Mutating a minibinder against a type III secretion protein

The target was a type III secretion protein from Enterobacterales.

Target sequence: MQSRRTAATATLSDGQLMLHCLLKIKDRREDRLRRQMAELTRQRVQTEVMQRKCQARRDELMQLLNQILTWSGTLLANALMEQKQTMGGLFHEEHSLALQQRSLLDAQKRLQERLNVLHQELIIVMKKKEKLKELLSNECY

Starting binder sequence: MLSPNQTVTSTKDEDGNQVFKFVGFKDDEDTAIEIFDMYSFYAKQLGFKAEYSRDEDGNPILRIKR

This is the structural model for those sequences.
């Protein structure tokens, strides 16, 4: 009864080959998750920049409206018409920006929800990879 | 549409409230109402209260309160 074994460095067992294949699959899944999260993070940053620009312009428009309401003196016919047109234009722009900002805040909420889901999936994959690496090292024969 | 006699004056009362007085709109109240409503609307957008009254001569007065 004789069993010949190749050198451990030259041949992997079927069990070791299976564990290496599983680890490679988990590595590829981790890489996909990290790329997806990076893309969503870029989109979140872009959306945040756009929302800040909307808020800054809305603040400016509200300041201009306040200036129109806090003057002292008398306005004649032409000045009244110009002020009416100015107030109408400021209100229209402010209203349009308010709608845009609501849409951006909704998009930010959806992006964060997607990132939370991907993060949980990433944690699961990383834990499974750690278990596979421990099995491959098999320090306790 | 506005005549040279149609004016809006803006002053502050003792409490610091802005007071708009609409003079010369007697024969064109639709225009006074339109302008009044616009000021009132924008005051409300800024979080102020708008209060309507009339002076002794019947001129519309819009008072903007914080």
């Amino acid at each position: 009864m004789q069993s010949r074994r190749t050198a451990a460095t030259a041949t992997l067992s079927d069990g070791q080959l299976m564990l290496h294949c599983l680890l490679k699959i988990k590595d590829r899944r981790e890489d996909r998750l990290r790329r997806q999260m990076a893309e969503l993070t870029r989109q979140r940053v872009q959306t945040e920049v756009m929302q800040r620009k909307c808020q800054a312009r809305r603040d400016e428009l509200m300041q201009l409206l306040n200036q129109i309401l806090t003057w002292s003196g008398t306005l004649l016919a032409n000045a009244l018409m110009e002020q009416k047109q100015t107030m109408g234009g400021l209100f229209h722009e402010e209203h349009s920006l308010a709608l845009q900002q609501r849409s951006l805040l909704d998009a930010q909420k959806r992006l964060q929800e997607r990132l939370n889901v991907l993060h949980q999936e990433l944690i699961i994959v990383m834990k499974k990879k750690e278990k596979l690496k421990e099995l491959l090292s098999n320090e306790c024969y | 549409m506005l005549s040279p006699n149609q004016t809006v004056t803006s002053t502050k009362d003792e409490d610091g409230n802005q007071v708009f007085k609409f003079v010369g709109f007697k024969d064109d109240e639709d225009t006074a109402i339109e302008i009044f409503d616009m000021y009132s609307f924008y005051a409300k957008q800024l979080g102020f209260k708008a209060e309507y009254s009339r002076d002794e001569d019947g001129n519309p007065i819009l008072r903007i309160k914080r």

The structures here were computed rather than measured, and every verdict on binding is a prediction drawn from a modeled interface.

We began with two mutations in the binder, threonine 9 to serine and glutamine 18 to threonine. The predicted effect was negative. Thr9, on the first strand, had rested against the target's Thr74, while Gln18, on the second, had touched target Thr70 and hydrogen-bonded to the backbone of Trp71. The mutant could not be placed reliably on the target. A shorter residue 18 may have fallen short of that backbone.

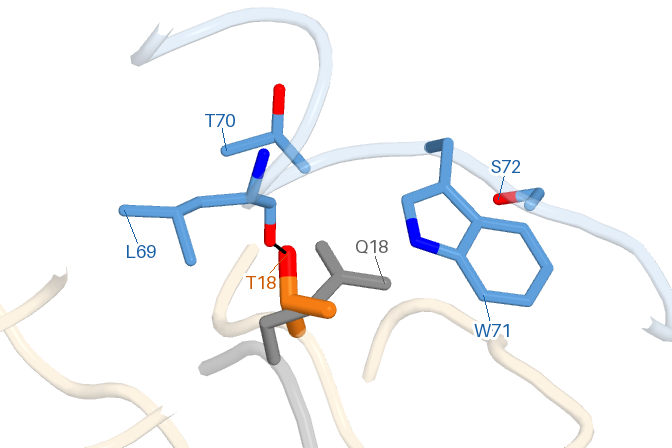
Glutamine 18 to threonine near target Leu69, Thr70, Trp71 and Ser72, with the old side chain gray, the new one orange and target residues blue. Here and below, any dashes link polar atoms that lie close in one sampled model; the text follows the consensus of the predictions, so the two can differ.

Next came phenylalanine 20 to isoleucine, phenylalanine 25 to tyrosine and tyrosine 42 to lysine, with a negative predicted effect. The binder's strand residue Phe20 had covered target Leu69 and Trp71, and its helix residue Tyr42 had lain against target Leu65, Met87 and Phe91. Position 25, in a loop, was peripheral. No trustworthy complex emerged, perhaps because two rings left a largely nonpolar surface together.

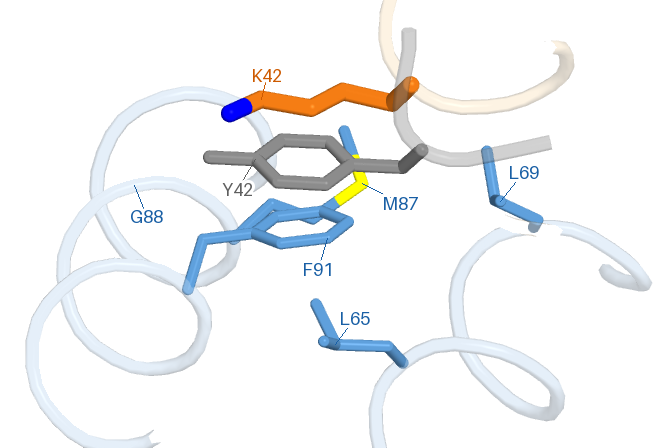
Tyrosine 42 to lysine, with target Leu65, Leu69, Met87, Gly88 and Phe91.

Changing serine 3 to histidine, threonine 9 to valine and glutamine 45 to glutamate was neutral in the prediction. Valine, shaped much like threonine, kept the contact with target Thr74, suggesting that the hydroxyl was dispensable. Binder positions 3 and 45 only grazed the target, before and after.

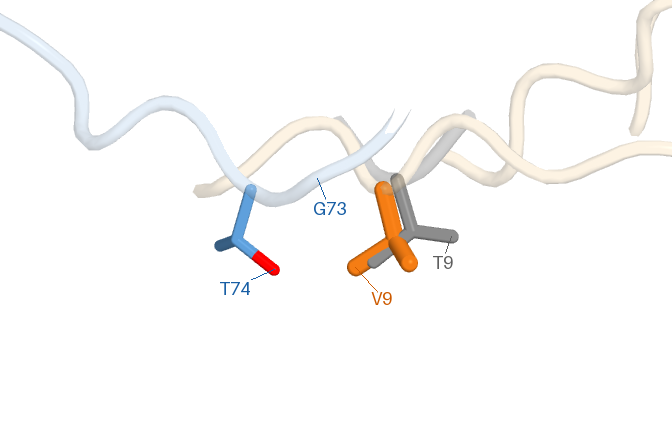
Threonine 9 to valine beside target Gly73 and Thr74.

The following step combined glutamate 34 to serine, alanine 43 to valine and leucine 46 to lysine, all in the binder's helix. The predicted effect was negligible. Yet the salt bridge from Glu34 to target Lys84 vanished, as did Leu46's packing against target Met62, Leu65, Asn66 and Leu69, and Val43 made no lasting contact. New contacts from binder Met38 and Tyr42 may have compensated.

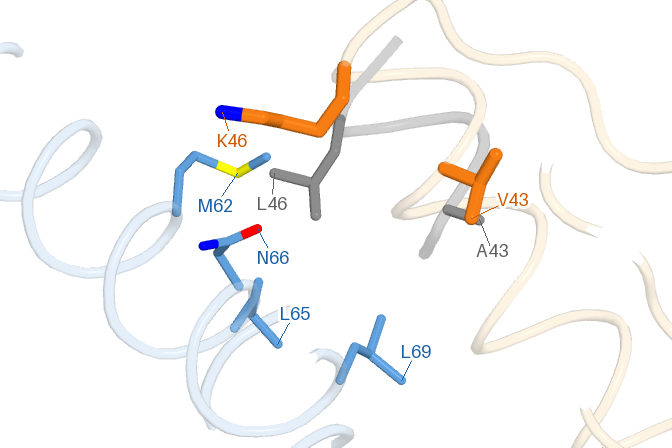
Leucine 46 to lysine and alanine 43 to valine, with target Met62, Leu65, Asn66 and Leu69.

Phenylalanine 41 to arginine, paired with alanine 43 to valine, also had no appreciable predicted effect. Arginine gave up the ring's contact with target Phe91, and valine only brushed target Leu69. That aromatic pairing was apparently not essential.

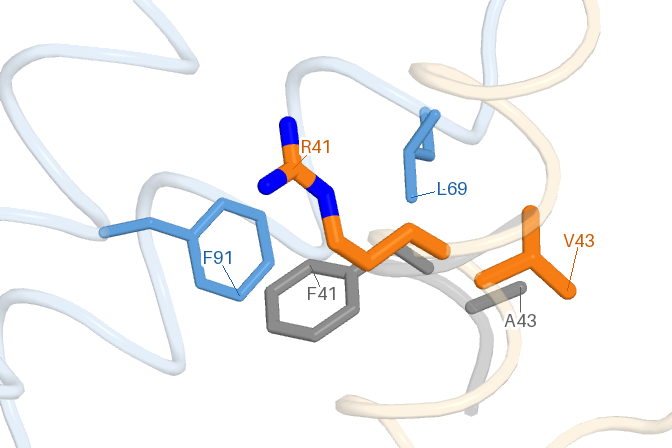
Phenylalanine 41 to arginine and alanine 43 to valine near target Leu69 and Phe91.

For leucine 2 to methionine, serine 10 to arginine and phenylalanine 41 to methionine, the predicted effect was strongly negative. The binder's loop residue Leu2 had sat against target Ala77, Leu80 and Met81. Its Ser10 had hydrogen-bonded to the backbones of target Trp71 and Gly73, where the two proteins' strands meet. The model found no dependable arrangement, and arginine may have crowded that junction.

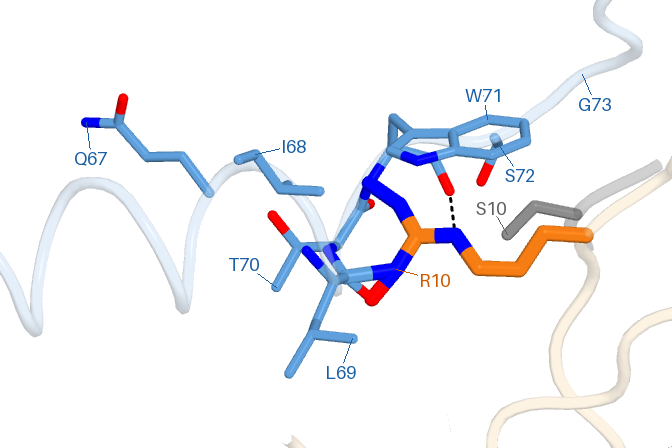
Serine 10 to arginine beside the target segment from Gln67 to Gly73.

We then tried threonine 9 to phenylalanine with serine 10 to tryptophan. The predicted effect was sharply negative, and the binder's placement became uncertain. Two large rings had replaced small residues next to target Trp71, Gly73 and Thr74, plausibly obstructing the close approach that strand pairing requires.

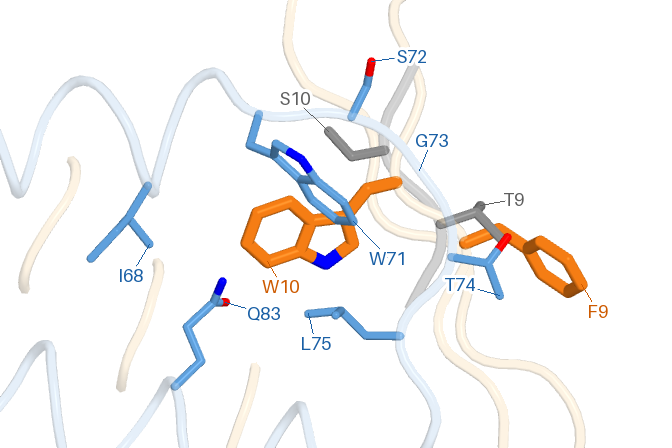
Serine 10 to tryptophan and threonine 9 to phenylalanine, with target Trp71, Gly73, Thr74 and Leu75.

On the same strand, valine 8 to asparagine and serine 10 to valine gave a negative predicted effect. Val8 had paired with the backbone of target Leu75 and leaned on Leu80. Asparagine brought a polar group to that greasy spot, and valine removed the hydroxyl at position 10. Either could explain why no convincing complex formed in the model.

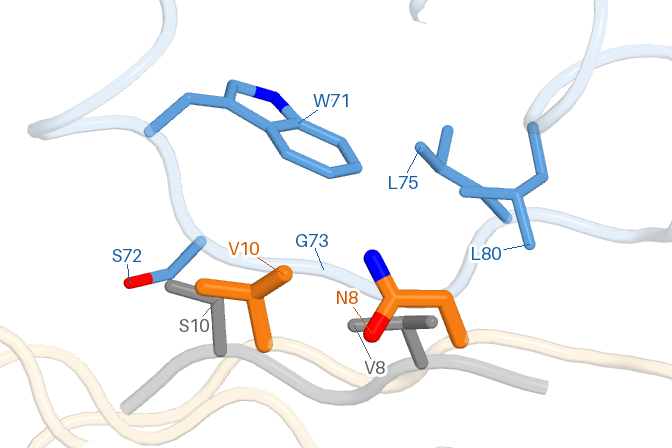
Valine 8 to asparagine and serine 10 to valine near target Trp71, Gly73, Leu75 and Leu80.

Back in the helix, we changed tyrosine 39 to asparagine, phenylalanine 41 to valine and leucine 46 to proline. The predicted effect was very negative, with no reliable docking. Tyr39 had touched target Leu69 and Met87 and hydrogen-bonded to Gln83. All three mutations trimmed nonpolar surface, and proline, lacking a backbone hydrogen to donate, may also have distorted the helix.

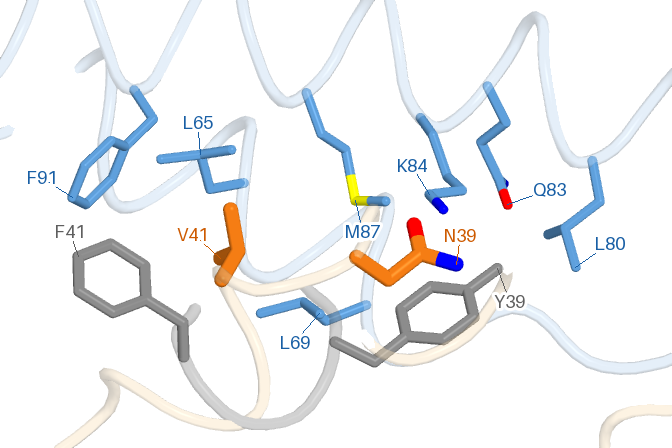
Tyrosine 39 to asparagine and phenylalanine 41 to valine, with target Leu69, Gln83, Met87 and Phe91.

Valine 8 to leucine and isoleucine 35 to leucine together had a positive predicted effect. Leu8 kept the backbone bond to target Leu75, and its longer side chain now reached Trp71 and Leu75 as well as Leu80. In the binder's helix, Leu35 met target Leu80 and Lys84, where isoleucine had made no stable contact. Strand and helix thus closed around the same target leucine, probably burying it better. This became the parent sequence.

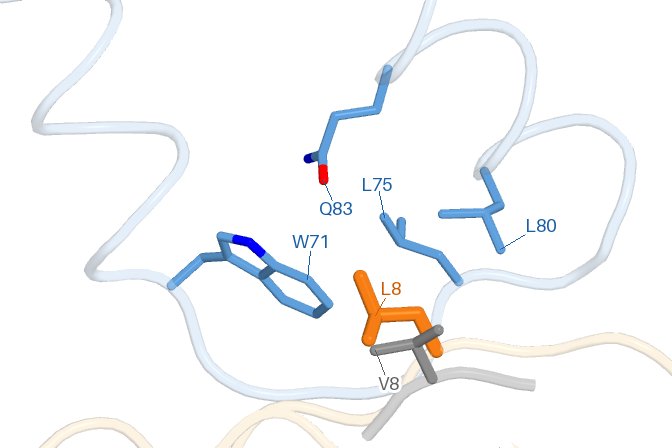
Valine 8 to leucine among target Trp71, Leu75, Leu80 and Gln83.

From there, leucine 8 to alanine, leucine 35 to glutamate and glutamine 45 to arginine produced a large negative predicted effect. Ala8 lost its packing against target Trp71 and Leu75, and Glu35 let go of target Leu80. Two salt bridges appeared, from Glu35 to target Lys84 and from Arg45 to target Glu94, although Arg45 also approached the like-charged target Arg58. The new ion pairs seemingly could not repay the lost nonpolar packing.

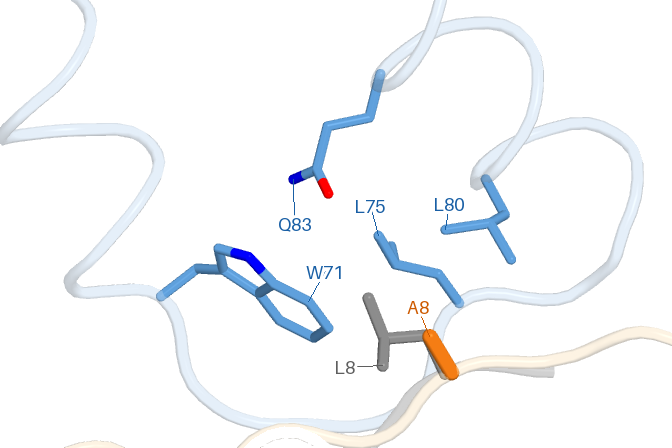
Leucine 8 to alanine, with target Trp71, Leu75, Leu80 and Gln83.

A single mutation, lysine 21 to arginine, left predicted binding essentially unchanged. This second-strand position had no persistent contact with the target in either form, and it kept its charge.

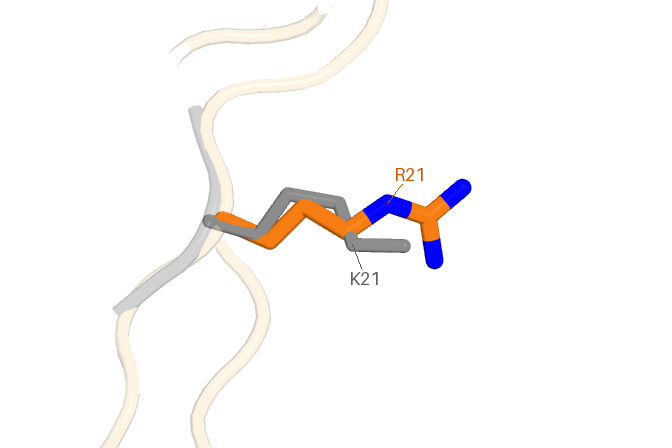
Lysine 21 to arginine, with no target residue near enough to draw.

With threonine 9 to isoleucine, the predicted effect was positive, giving a new parent sequence. The contacts did not readily explain it. Ile9 merely skimmed target Gly73 and Thr74, and several binder residues lost their packing on target Trp71, though binder Arg66 gained a hydrogen bond to target Asn66. Isoleucine suits strands, but so does valine, which had been part of a neutral step.

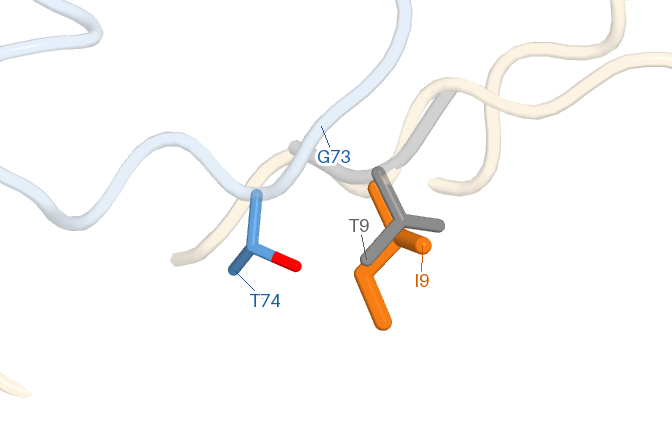
Threonine 9 to isoleucine beside target Gly73 and Thr74.

Lysine 12 to asparagine, phenylalanine 25 to leucine and arginine 66 to lysine came next, and their predicted effect was negative. Asn12, on the first strand, gained a hydrogen bond to target Ser72, but binder Gln18 lost its own bond to that residue. Lys66 dropped the bond to target Asn66, and Leu25 no longer even grazed target Leu80. One new bond apparently failed to offset those losses.

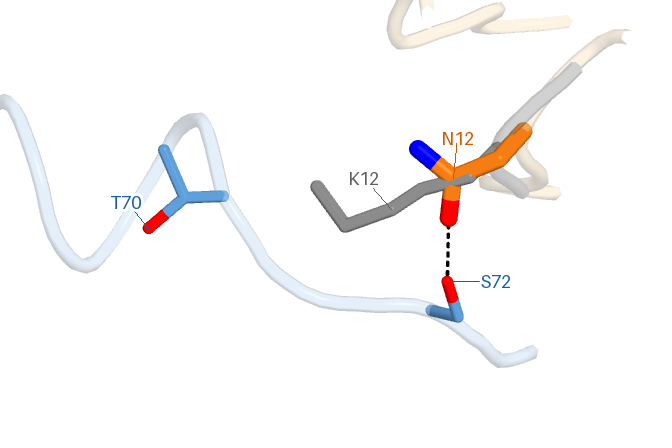
Lysine 12 to asparagine near target Thr70 and Ser72.

Proline 4 to glutamate, tyrosine 42 to aspartate and glutamine 45 to leucine had a positive predicted effect, and all three entered the parent sequence. Loop position 4 stayed marginal. Leu45, in the helix, settled against target Phe91, a natural partner for leucine. Asp42 kept tyrosine's packing partners, target Leu65, Met87 and Phe91, and added Leu69. That is an odd home for a charge, so aspartate may have been merely tolerated.

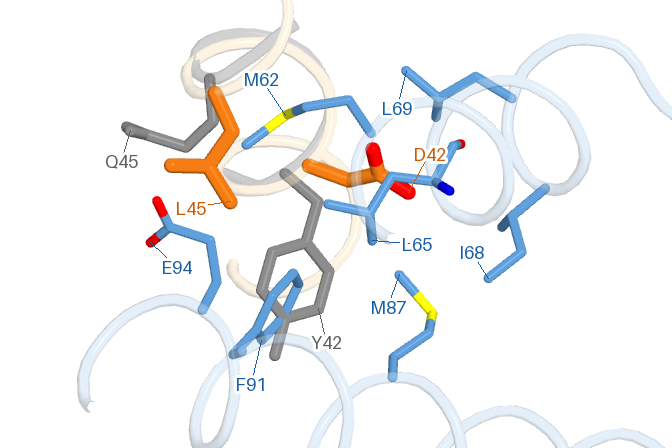
Tyrosine 42 to aspartate and glutamine 45 to leucine, with target Leu65, Leu69, Met87 and Phe91.

We then changed methionine 1 to alanine, serine 10 to lysine and leucine 46 to threonine. The predicted effect was heavily negative. Position 1 remained peripheral. Lys10 still bonded to the target backbone, but binder Gln18 lost its hold on target Thr70, Trp71 and Ser72, and Thr46 left the patch around target Leu65. Since an earlier neutral step had also lost the packing at 46, lysine displacing Gln18 was the likelier cause, though this was not isolated.

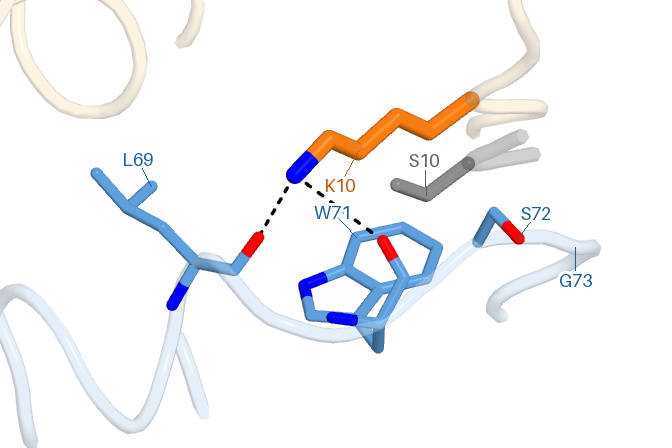
Serine 10 to lysine beside target Leu69, Trp71, Ser72 and Gly73.

Threonine 7 to tryptophan, aspartate 42 to leucine and phenylalanine 48 to methionine came out neutral in predicted effect. On the binder's strand, Trp7 lay against target Leu76, and in a loop Met48 reached target Leu69. Leu42 added target Ile68 to aspartate's partners. However, binder Tyr39 lost Ile68 and binder Leu46 lost target Met62, so the packing may simply have been redistributed.

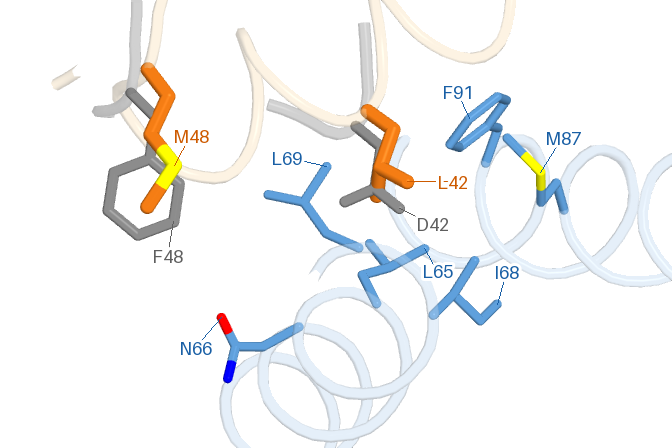
Aspartate 42 to leucine and phenylalanine 48 to methionine, with target Leu65, Ile68, Leu69, Met87 and Phe91.

The best design therefore carried six mutations: proline 4 to glutamate, valine 8 to leucine, threonine 9 to isoleucine, isoleucine 35 to leucine, tyrosine 42 to aspartate and glutamine 45 to leucine. Its predicted binding was far better than at the start, and its interface was modeled with confidence.

Final binder sequence: MLSENQTLISTKDEDGNQVFKFVGFKDDEDTAIELFDMYSFDAKLLGFKAEYSRDEDGNPILRIKR

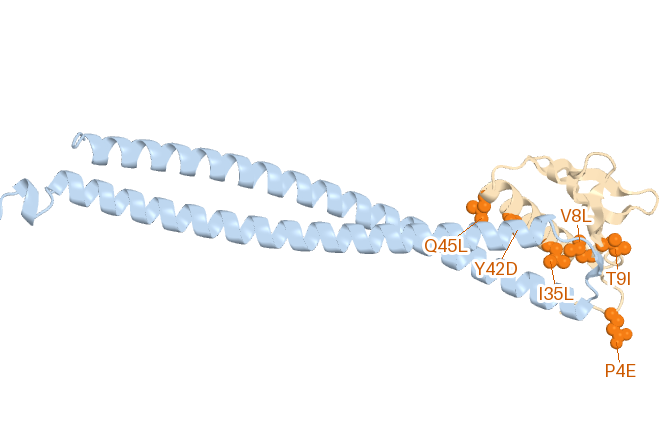
The final complex, with the target pale blue, the binder pale orange and side chains that differ from the start as orange spheres.

So what did this target want? The predictions favored a binder strand paired with target Gly73 and Leu75, with isoleucine at binder position 9, a small serine at 10 and glutamine at 18 reaching the target's Trp71 loop. They favored leucines at binder positions 2, 8 and 35 around target Leu80. Along the binder's helix, Met38, Tyr39, Leu45 and Leu46 covered the nonpolar face running from target Leu65 to Phe91, while position 42 accepted tyrosine, aspartate or leucine. The salt bridge from binder Glu34 and the ring at 41 appeared optional. The things to avoid, judging from combined mutations, were replacing binder Ser10, shrinking or polarizing position 8, putting proline in the helix and trading nonpolar packing for salt bridges.